Scientist: The target is a glutamine amidotransferase type-2 domain-containing protein from Actinomycetota.

Target sequence: MCRLFGWVSDAPISVAQAIGTDLPLLSDLSAIHKDGWGGAFLGANGVIAMEKDTAAAFESDLYKKVIDSTDAPCGMIHLRWATGNYQVCVENTHPFMNGDMAFEHNGGFENASALADLIDPDLLAKREGETDSEWYFLYFQTLLRSTGSVAAAYRELIPVMNDLCPYTSLNSMIVTPDFFYVVSAHNPQRLPDGVEPDYYILSWDQSQGVTSAWSSGVRTREGNILENYHVLQINVATQEAVITPIQ

Starting minibinder: RKVYIQAKFRKDGRVVIRQLEIDADDDFDPDDMTIEDLLDELEDSDFVNLDDIDDDWELISVEIVDEN

Folding the sequences together gives this model.
Amino acid sequence: MCRLFGWVSDAPISVAQAIGTDLPLLSDLSAIHKDGWGGAFLGANGVIAMEKDTAAAFESDLYKKVIDSTDAPCGMIHLRWATGNYQVCVENTHPFMNGDMAFEHNGGFENASALADLIDPDLLAKREGETDSEWYFLYFQTLLRSTGSVAAAYRELIPVMNDLCPYTSLNSMIVTPDFFYVVSAHNPQRLPDGVEPDYYILSWDQSQGVTSAWSSGVRTREGNILENYHVLQINVATQEAVITPIQ
Amino acid sequence: RKVYIQAKFRKDGRVVIRQLEIDADDDFDPDDMTIEDLLDELEDSDFVNLDDIDDDWELISVEIVDEN
């Protein structure tokens, strides 16, 4: 179980500037989601930087530096709570990255290794960790190659996951050079025990020159709810938002 | 020629990934690179906190990134 936050802005800003007065709330969540953190940040010329630590964010010296000092026009962070039997190690820590794409996921699903036969062999060879999230990322990349768009990739992905890999949530954020994506795809009838009913609801808004998206509990303000089985695409250069159904 | 690489660095439980532009000759092999080869390139990066990576870090991998 994890918490997600991402943004697009006109000028490079830090996570602290993007989240504003809600930064203490994000830090408080790291005491619960304490099995590591990571972030991905878009730089000049489509370069993506990534940083992760297996320490809880509130105890991580790297986190403190990144939060205040890594300025980017687009970035995202992930607070990890290890679920299932996956180890707390850097290979199992979000985000995952390949080429000019960084990916983070909140949720889980069964039977992830069944995806192995559906993943292009060169992508499968890049797998470093054990998580269902990494299998999901590799399969998504395979479908992105064949379909040519994120929305089309998810329209193919979701029926396969429904059939082979029953999930609580496929909710994701994706940083690329041109676009920031927020994907809502979760099953309200498979909420984990002990979470609030809106745990998998993703919210977003555009305020004071910043477009941001967040998972439940990250912000005090209400945003626009991203409708389930839709992808939000934010143009990094213009902040134009486009919402497309993926079912 | 100019080649774009993705370099992964590790220290303990921390990982940092940077994409860098380097000048490479025709027999360039990313597997032969060392962290010392990359330290000057890291100083020139766009990200404010990049100078945290030094020779105490381990270079885990260097991969060529396709330029499309």

Colleague: All structures and binding effects here come from computation, not measurement.

Scientist: The binder's Val15 pairs backbones with target Lys52 and rests against Lys52 and Val90. Tighter or looser binding after V15L?

Colleague: Looser, by prediction, with no reliable pose. Leucine's branched end may fit poorly here. The starting design remains the current lead.

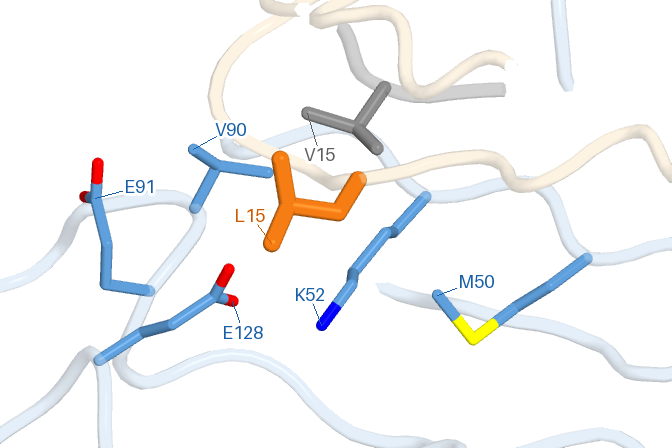
V15L, with the old side chain gray, the new one orange, and target residues including Met50, Lys52 and Val90 blue. The close-ups each come from a single predicted structure, whose polar contacts are dashed; the text counts only contacts that most of the models share.

Scientist: Binder Arg10 and Arg18 form salt bridges with target Glu91 and Glu51, respectively. Does R10D/R18K improve, impair or maintain binding?

Colleague: It likely impairs it, and the predicted pose is uncertain. Aspartate may repel Glu91, but either mutation could be responsible.

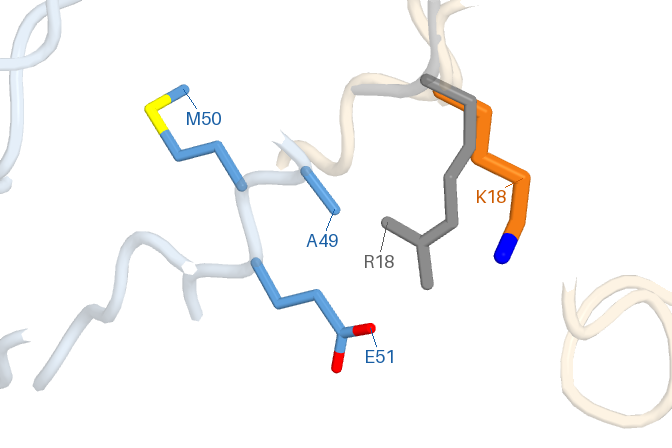
R18K beside target Ala49, Met50 and Glu51.

Scientist: Binder Asp66 has no lasting contact with the target. What would you expect from D66R?

Colleague: Expect much stronger binding. Arg66 hydrogen-bonds to target Asn45's backbone, probably helped by its length and donor groups. Binder Tyr4 also settles against target Asn45 and Val47, and binder Val15 against target Met50. This becomes the current lead.

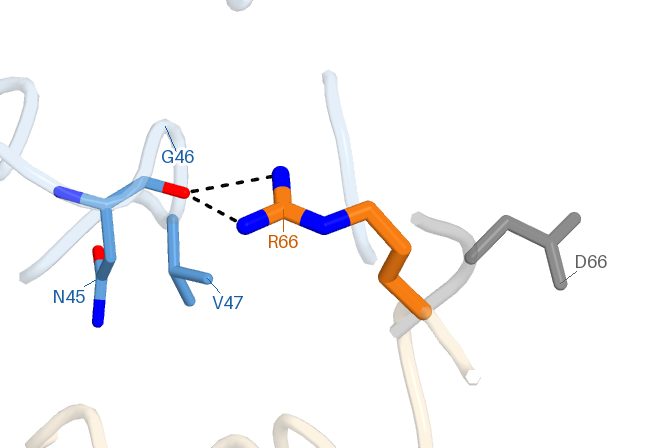
D66R beside target Asn45, Gly46 and Val47.

Scientist: Binder Ile5 only grazes target Val47. Is I5F bad news?

Colleague: No, the prediction is neutral, so the lead stands. Phenylalanine also just brushes Val47, suggesting a peripheral position.

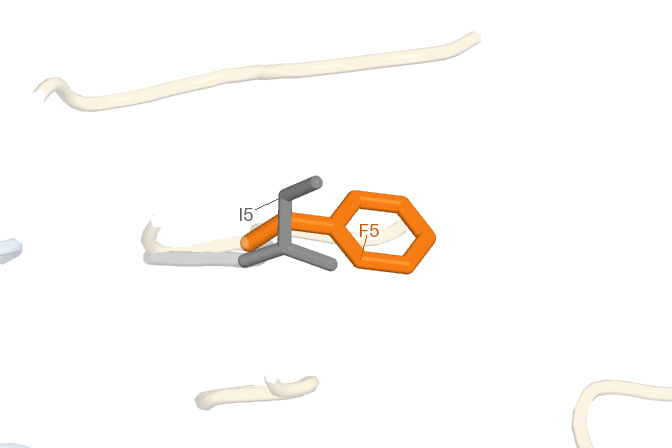
I5F, with no target residue near enough to draw.

Scientist: Binder Gln6 lies against target Val47 and Gly99 and hydrogen-bonds to the backbones of Ile48 and Gly99. Tighter or looser after Q6I?

Colleague: Much looser, as modelled, with no dependable pose. Isoleucine's side chain cannot make those bonds, which may contribute.

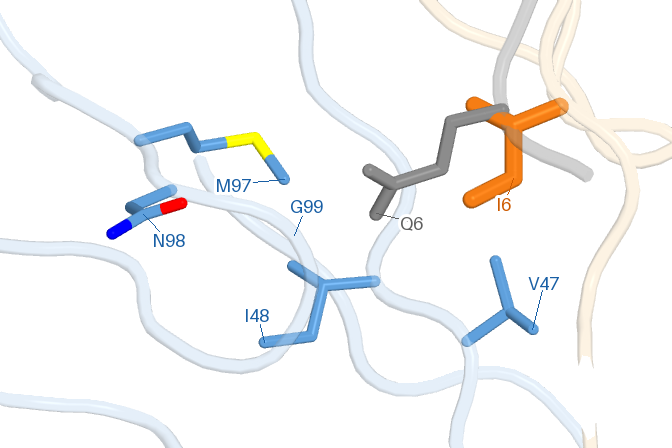
Q6I near target Val47, Ile48 and Gly99.

Scientist: Does Q6F, replacing that same glutamine, improve, impair or maintain binding?

Colleague: It is predicted to impair it badly, again without a trustworthy pose. A rigid ring may be a poor substitute for a slim, polar side chain.

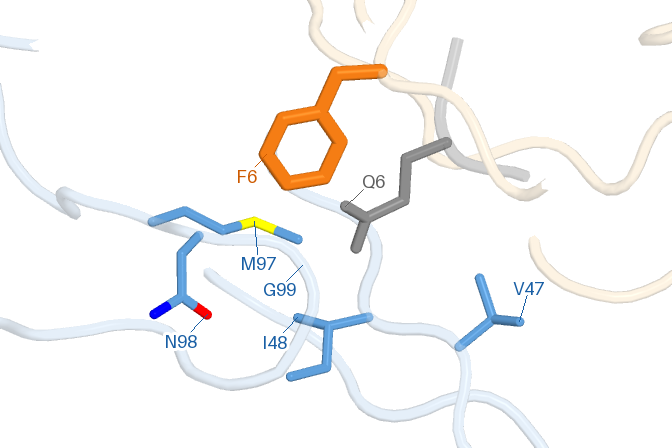
Q6F near target Val47, Ile48 and Gly99.

Scientist: Binder Val65 sits against target Val47 and Gly99. What would you expect from V65W?

Colleague: Expect far weaker binding. Tryptophan hardly reaches Gly99, binder Arg66 loses its hydrogen bond, and binder Val15 loses packing against target Met50 and Lys52. The bulk may shift the whole binder.

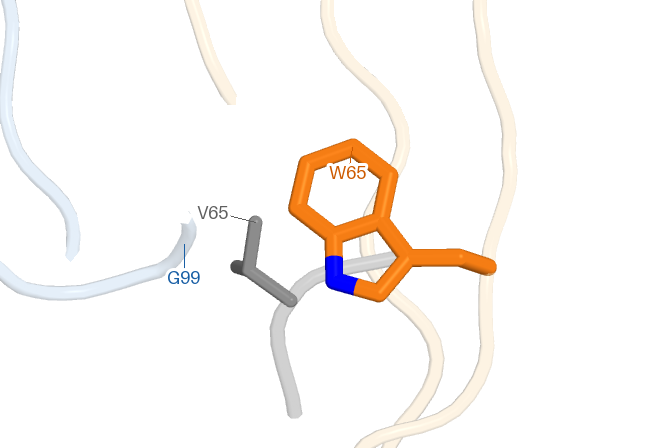
V65W beside target Gly99.

Scientist: Back to binder Gln6 and its bonds to target Ile48 and Gly99. Is Q6Y bad news?

Colleague: Yes, predicted binding suffers greatly. Tyrosine keeps both bonds, touches target Met97 and bonds to Asp100. However, binder Tyr4 loses its packing, and binder Arg14 its salt bridge to target Asp53. Accommodating the ring seems to cost more than it gains.

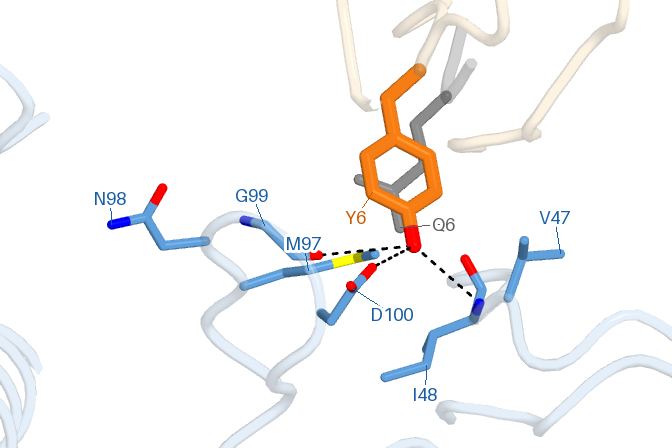
Q6Y near target Ile48, Met97, Gly99 and Asp100.

Scientist: Binder Gln19 leans on target Val47 and Ile48. Tighter or looser after Q19R?

Colleague: Far looser, by prediction, and no convincing pose emerges. A long, charged side chain may suit this nonpolar patch poorly.

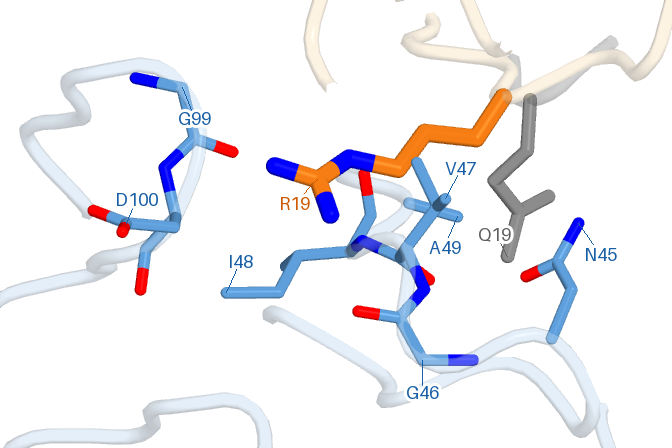
Q19R near target Val47, Ile48 and Gly99.

Scientist: This step changes Gln19 along with binder Ile17, which pairs backbones with target Met50 and contacts Met50 and Met97. Does I17G/Q19I improve, impair or maintain binding?

Colleague: It sharply impairs computed binding. Gly17 keeps only the backbone bond, Ile19 touches just target Val47, and binder Lys8 and Arg14 lose their salt bridges. Uncovering the methionines probably hurts, though the two effects aren't separated.

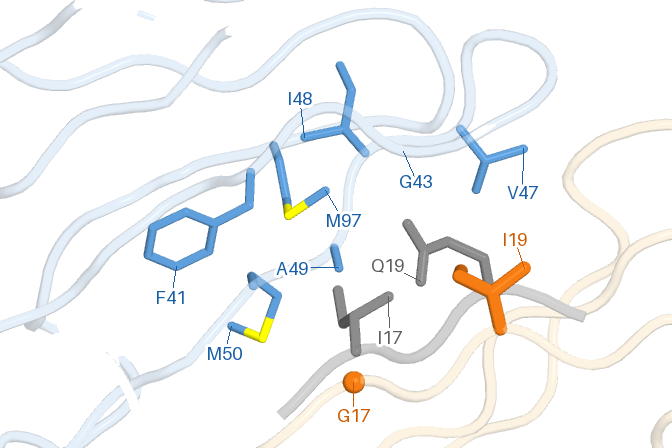
I17G/Q19I near target Val47, Ile48, Met50 and Met97.

Scientist: What would you expect from Q6D/Q19R, replacing both binder glutamines that contact target Val47 and Ile48?

Colleague: Expect much weaker binding, with an unreliable pose. Q19R alone already fares badly, so aspartate's share is unclear.

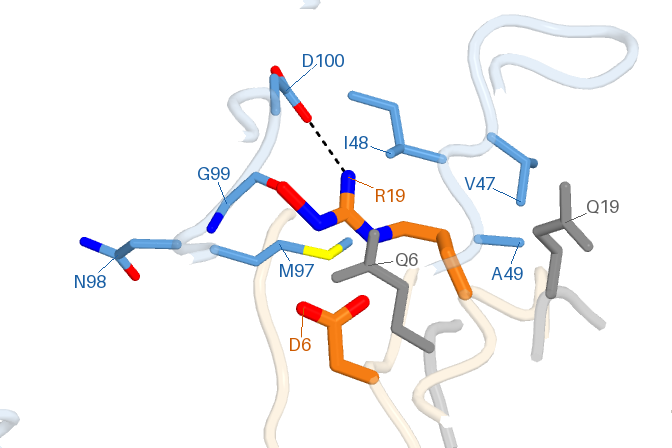
Q6D/Q19R near target Val47, Ile48 and Gly99.

Scientist: The current lead still carries only D66R, whose arginine bonds to target Asn45's backbone. Is R66Q bad news?

Colleague: Yes, modelled binding drops steeply. Glutamine merely skims Asn45, and binder Tyr4, Val15 and Val65 each lose some packing. It may be too short to secure this edge.

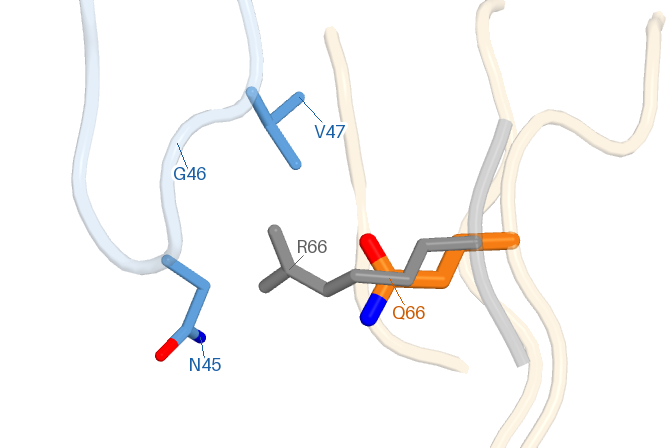
R66Q beside target Asn45, Gly46 and Val47.

Scientist: Binder Gly13, in a loop, shares a backbone bond with target Thr54, while binder Gln19 contacts target Val47 and Ile48. Tighter or looser after G13A/Q19F?

Colleague: Much looser, the prediction says. Ala13 keeps the bond and Phe19 adds target Met97 and Gly99, but binder Tyr4, Arg14 and Val15 lose contacts. Either larger residue could be disturbing the fit.

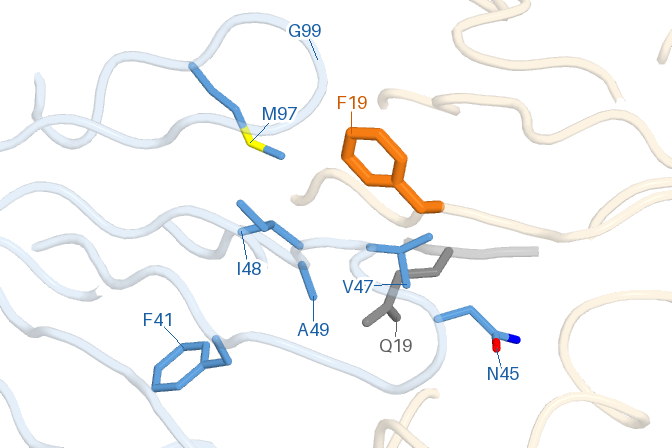
Q19F near target Val47, Ile48, Met97 and Gly99.

Scientist: Binder Val15 now nestles among target Met50, Lys52 and Val90. Does V15M improve, impair or maintain binding?

Colleague: It improves predicted binding and joins D66R in the current lead. The partners and backbone bond are unchanged, so contacts alone don't explain it. Flexible, unbranched methionine may fill the space better than valine or leucine, although leucine was tried before D66R.

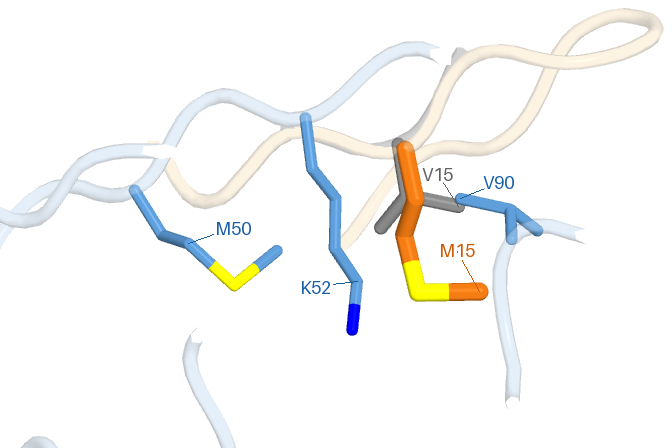
V15M among target Met50, Lys52 and Val90.

Scientist: In this lead, binder Phe47 has no consistent target contact. Is F47L bad news?

Colleague: No, computed binding is about the same. Leucine stays unengaged too, which probably explains it. The lead keeps phenylalanine.

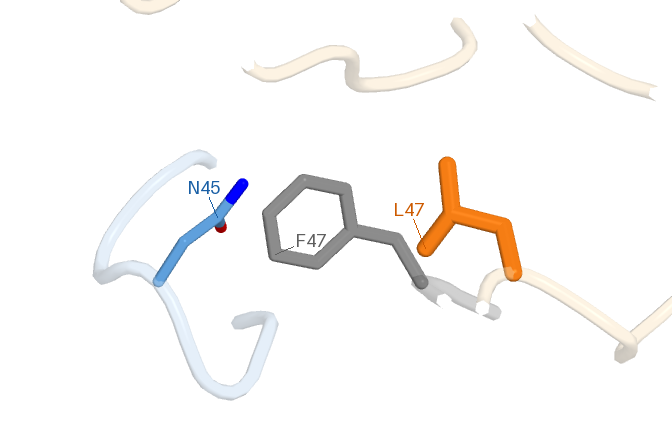
F47L near target Asn45.

Scientist: Binder Val16 touches target Glu51, while binder Asp51, in a loop, has no steady partner. What would you expect from V16A/D51G?

Colleague: Expect far stronger binding, and both mutations enter the current lead. The new residues only brush the target. However, binder Gly13 gains another hydrogen bond to target Thr54, and binder Arg18 and Gln19 bond to the backbones of target Met50 and Ile48, respectively. Binder Gln6 loses its bonds. Smaller residues may let the strands settle together, but neither mutation can be credited alone.

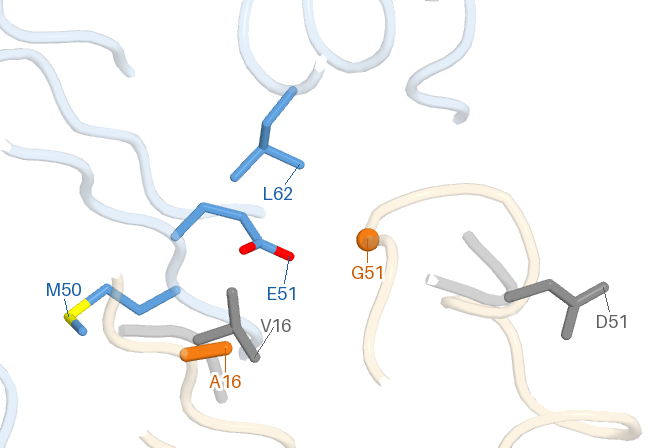
V16A/D51G near target Met50, Glu51 and Leu62.

Scientist: Binder Arg18 now holds both the backbone of target Met50 and the charge of Glu51. Tighter or looser after R18T?

Colleague: Far looser, as predicted, so arginine stays. Threonine loses both interactions and scarcely meets target Ile48 and Ala49. It presumably lacks the necessary reach and charge.

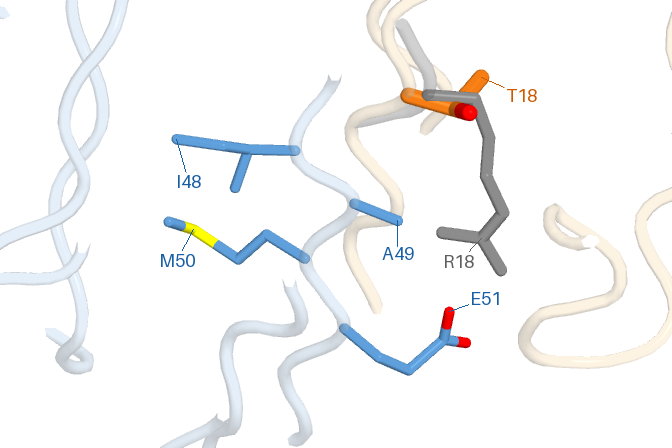
R18T near target Ile48, Ala49, Met50 and Glu51.

Scientist: Which design ranks best overall?

Colleague: V15M/V16A/D51G/D66R, which has a confidently modelled interface and is predicted to bind far better than the start.

Its sequence: RKVYIQAKFRKDGRMAIRQLEIDADDDFDPDDMTIEDLLDELEDSDFVNLGDIDDDWELISVEIVREN

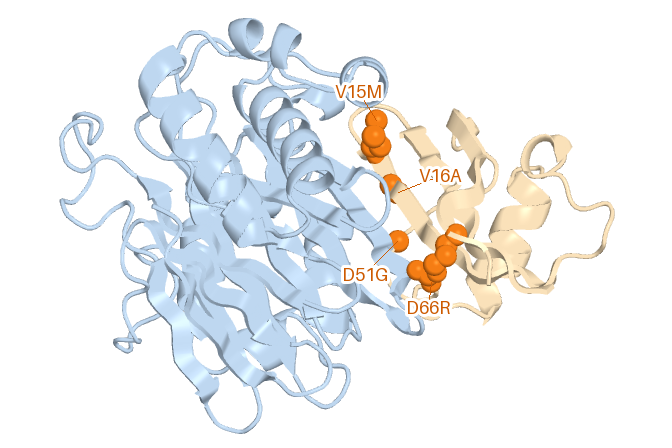
The final complex, with the target pale blue, the binder pale orange and side chains differing from the start as orange spheres.

Scientist: So what does this target want from a binder?

Colleague: The predictions favor a strand that pairs backbones with target Ile48, Met50 and Lys52. On that binder strand, they favor flexible, nonpolar Met15, hydrophobic Ile17 over the target's methionines, and slim, neutral Gln19. Binder Lys8, Arg10, Arg14 and Arg18 supply positive charges for target Glu128, Glu91, Asp53 and Glu51, respectively. Binder Arg66 and Tyr4 hold the edge at target Asn45, while binder Phe47 and Leu50 add nonpolar packing in the final model. Small residues at binder positions 16 and 51 are favored as a pair.

The predictions disfavor leucine at binder position 15, threonine at 18, arginine at 19, tryptophan at 65 and glutamine at 66. They also disfavor isoleucine or aromatic rings at 6, at least while glutamine there bonds to the target. Extra local contacts from a bulky residue don't appear to pay when the rest of the interface loses its fit.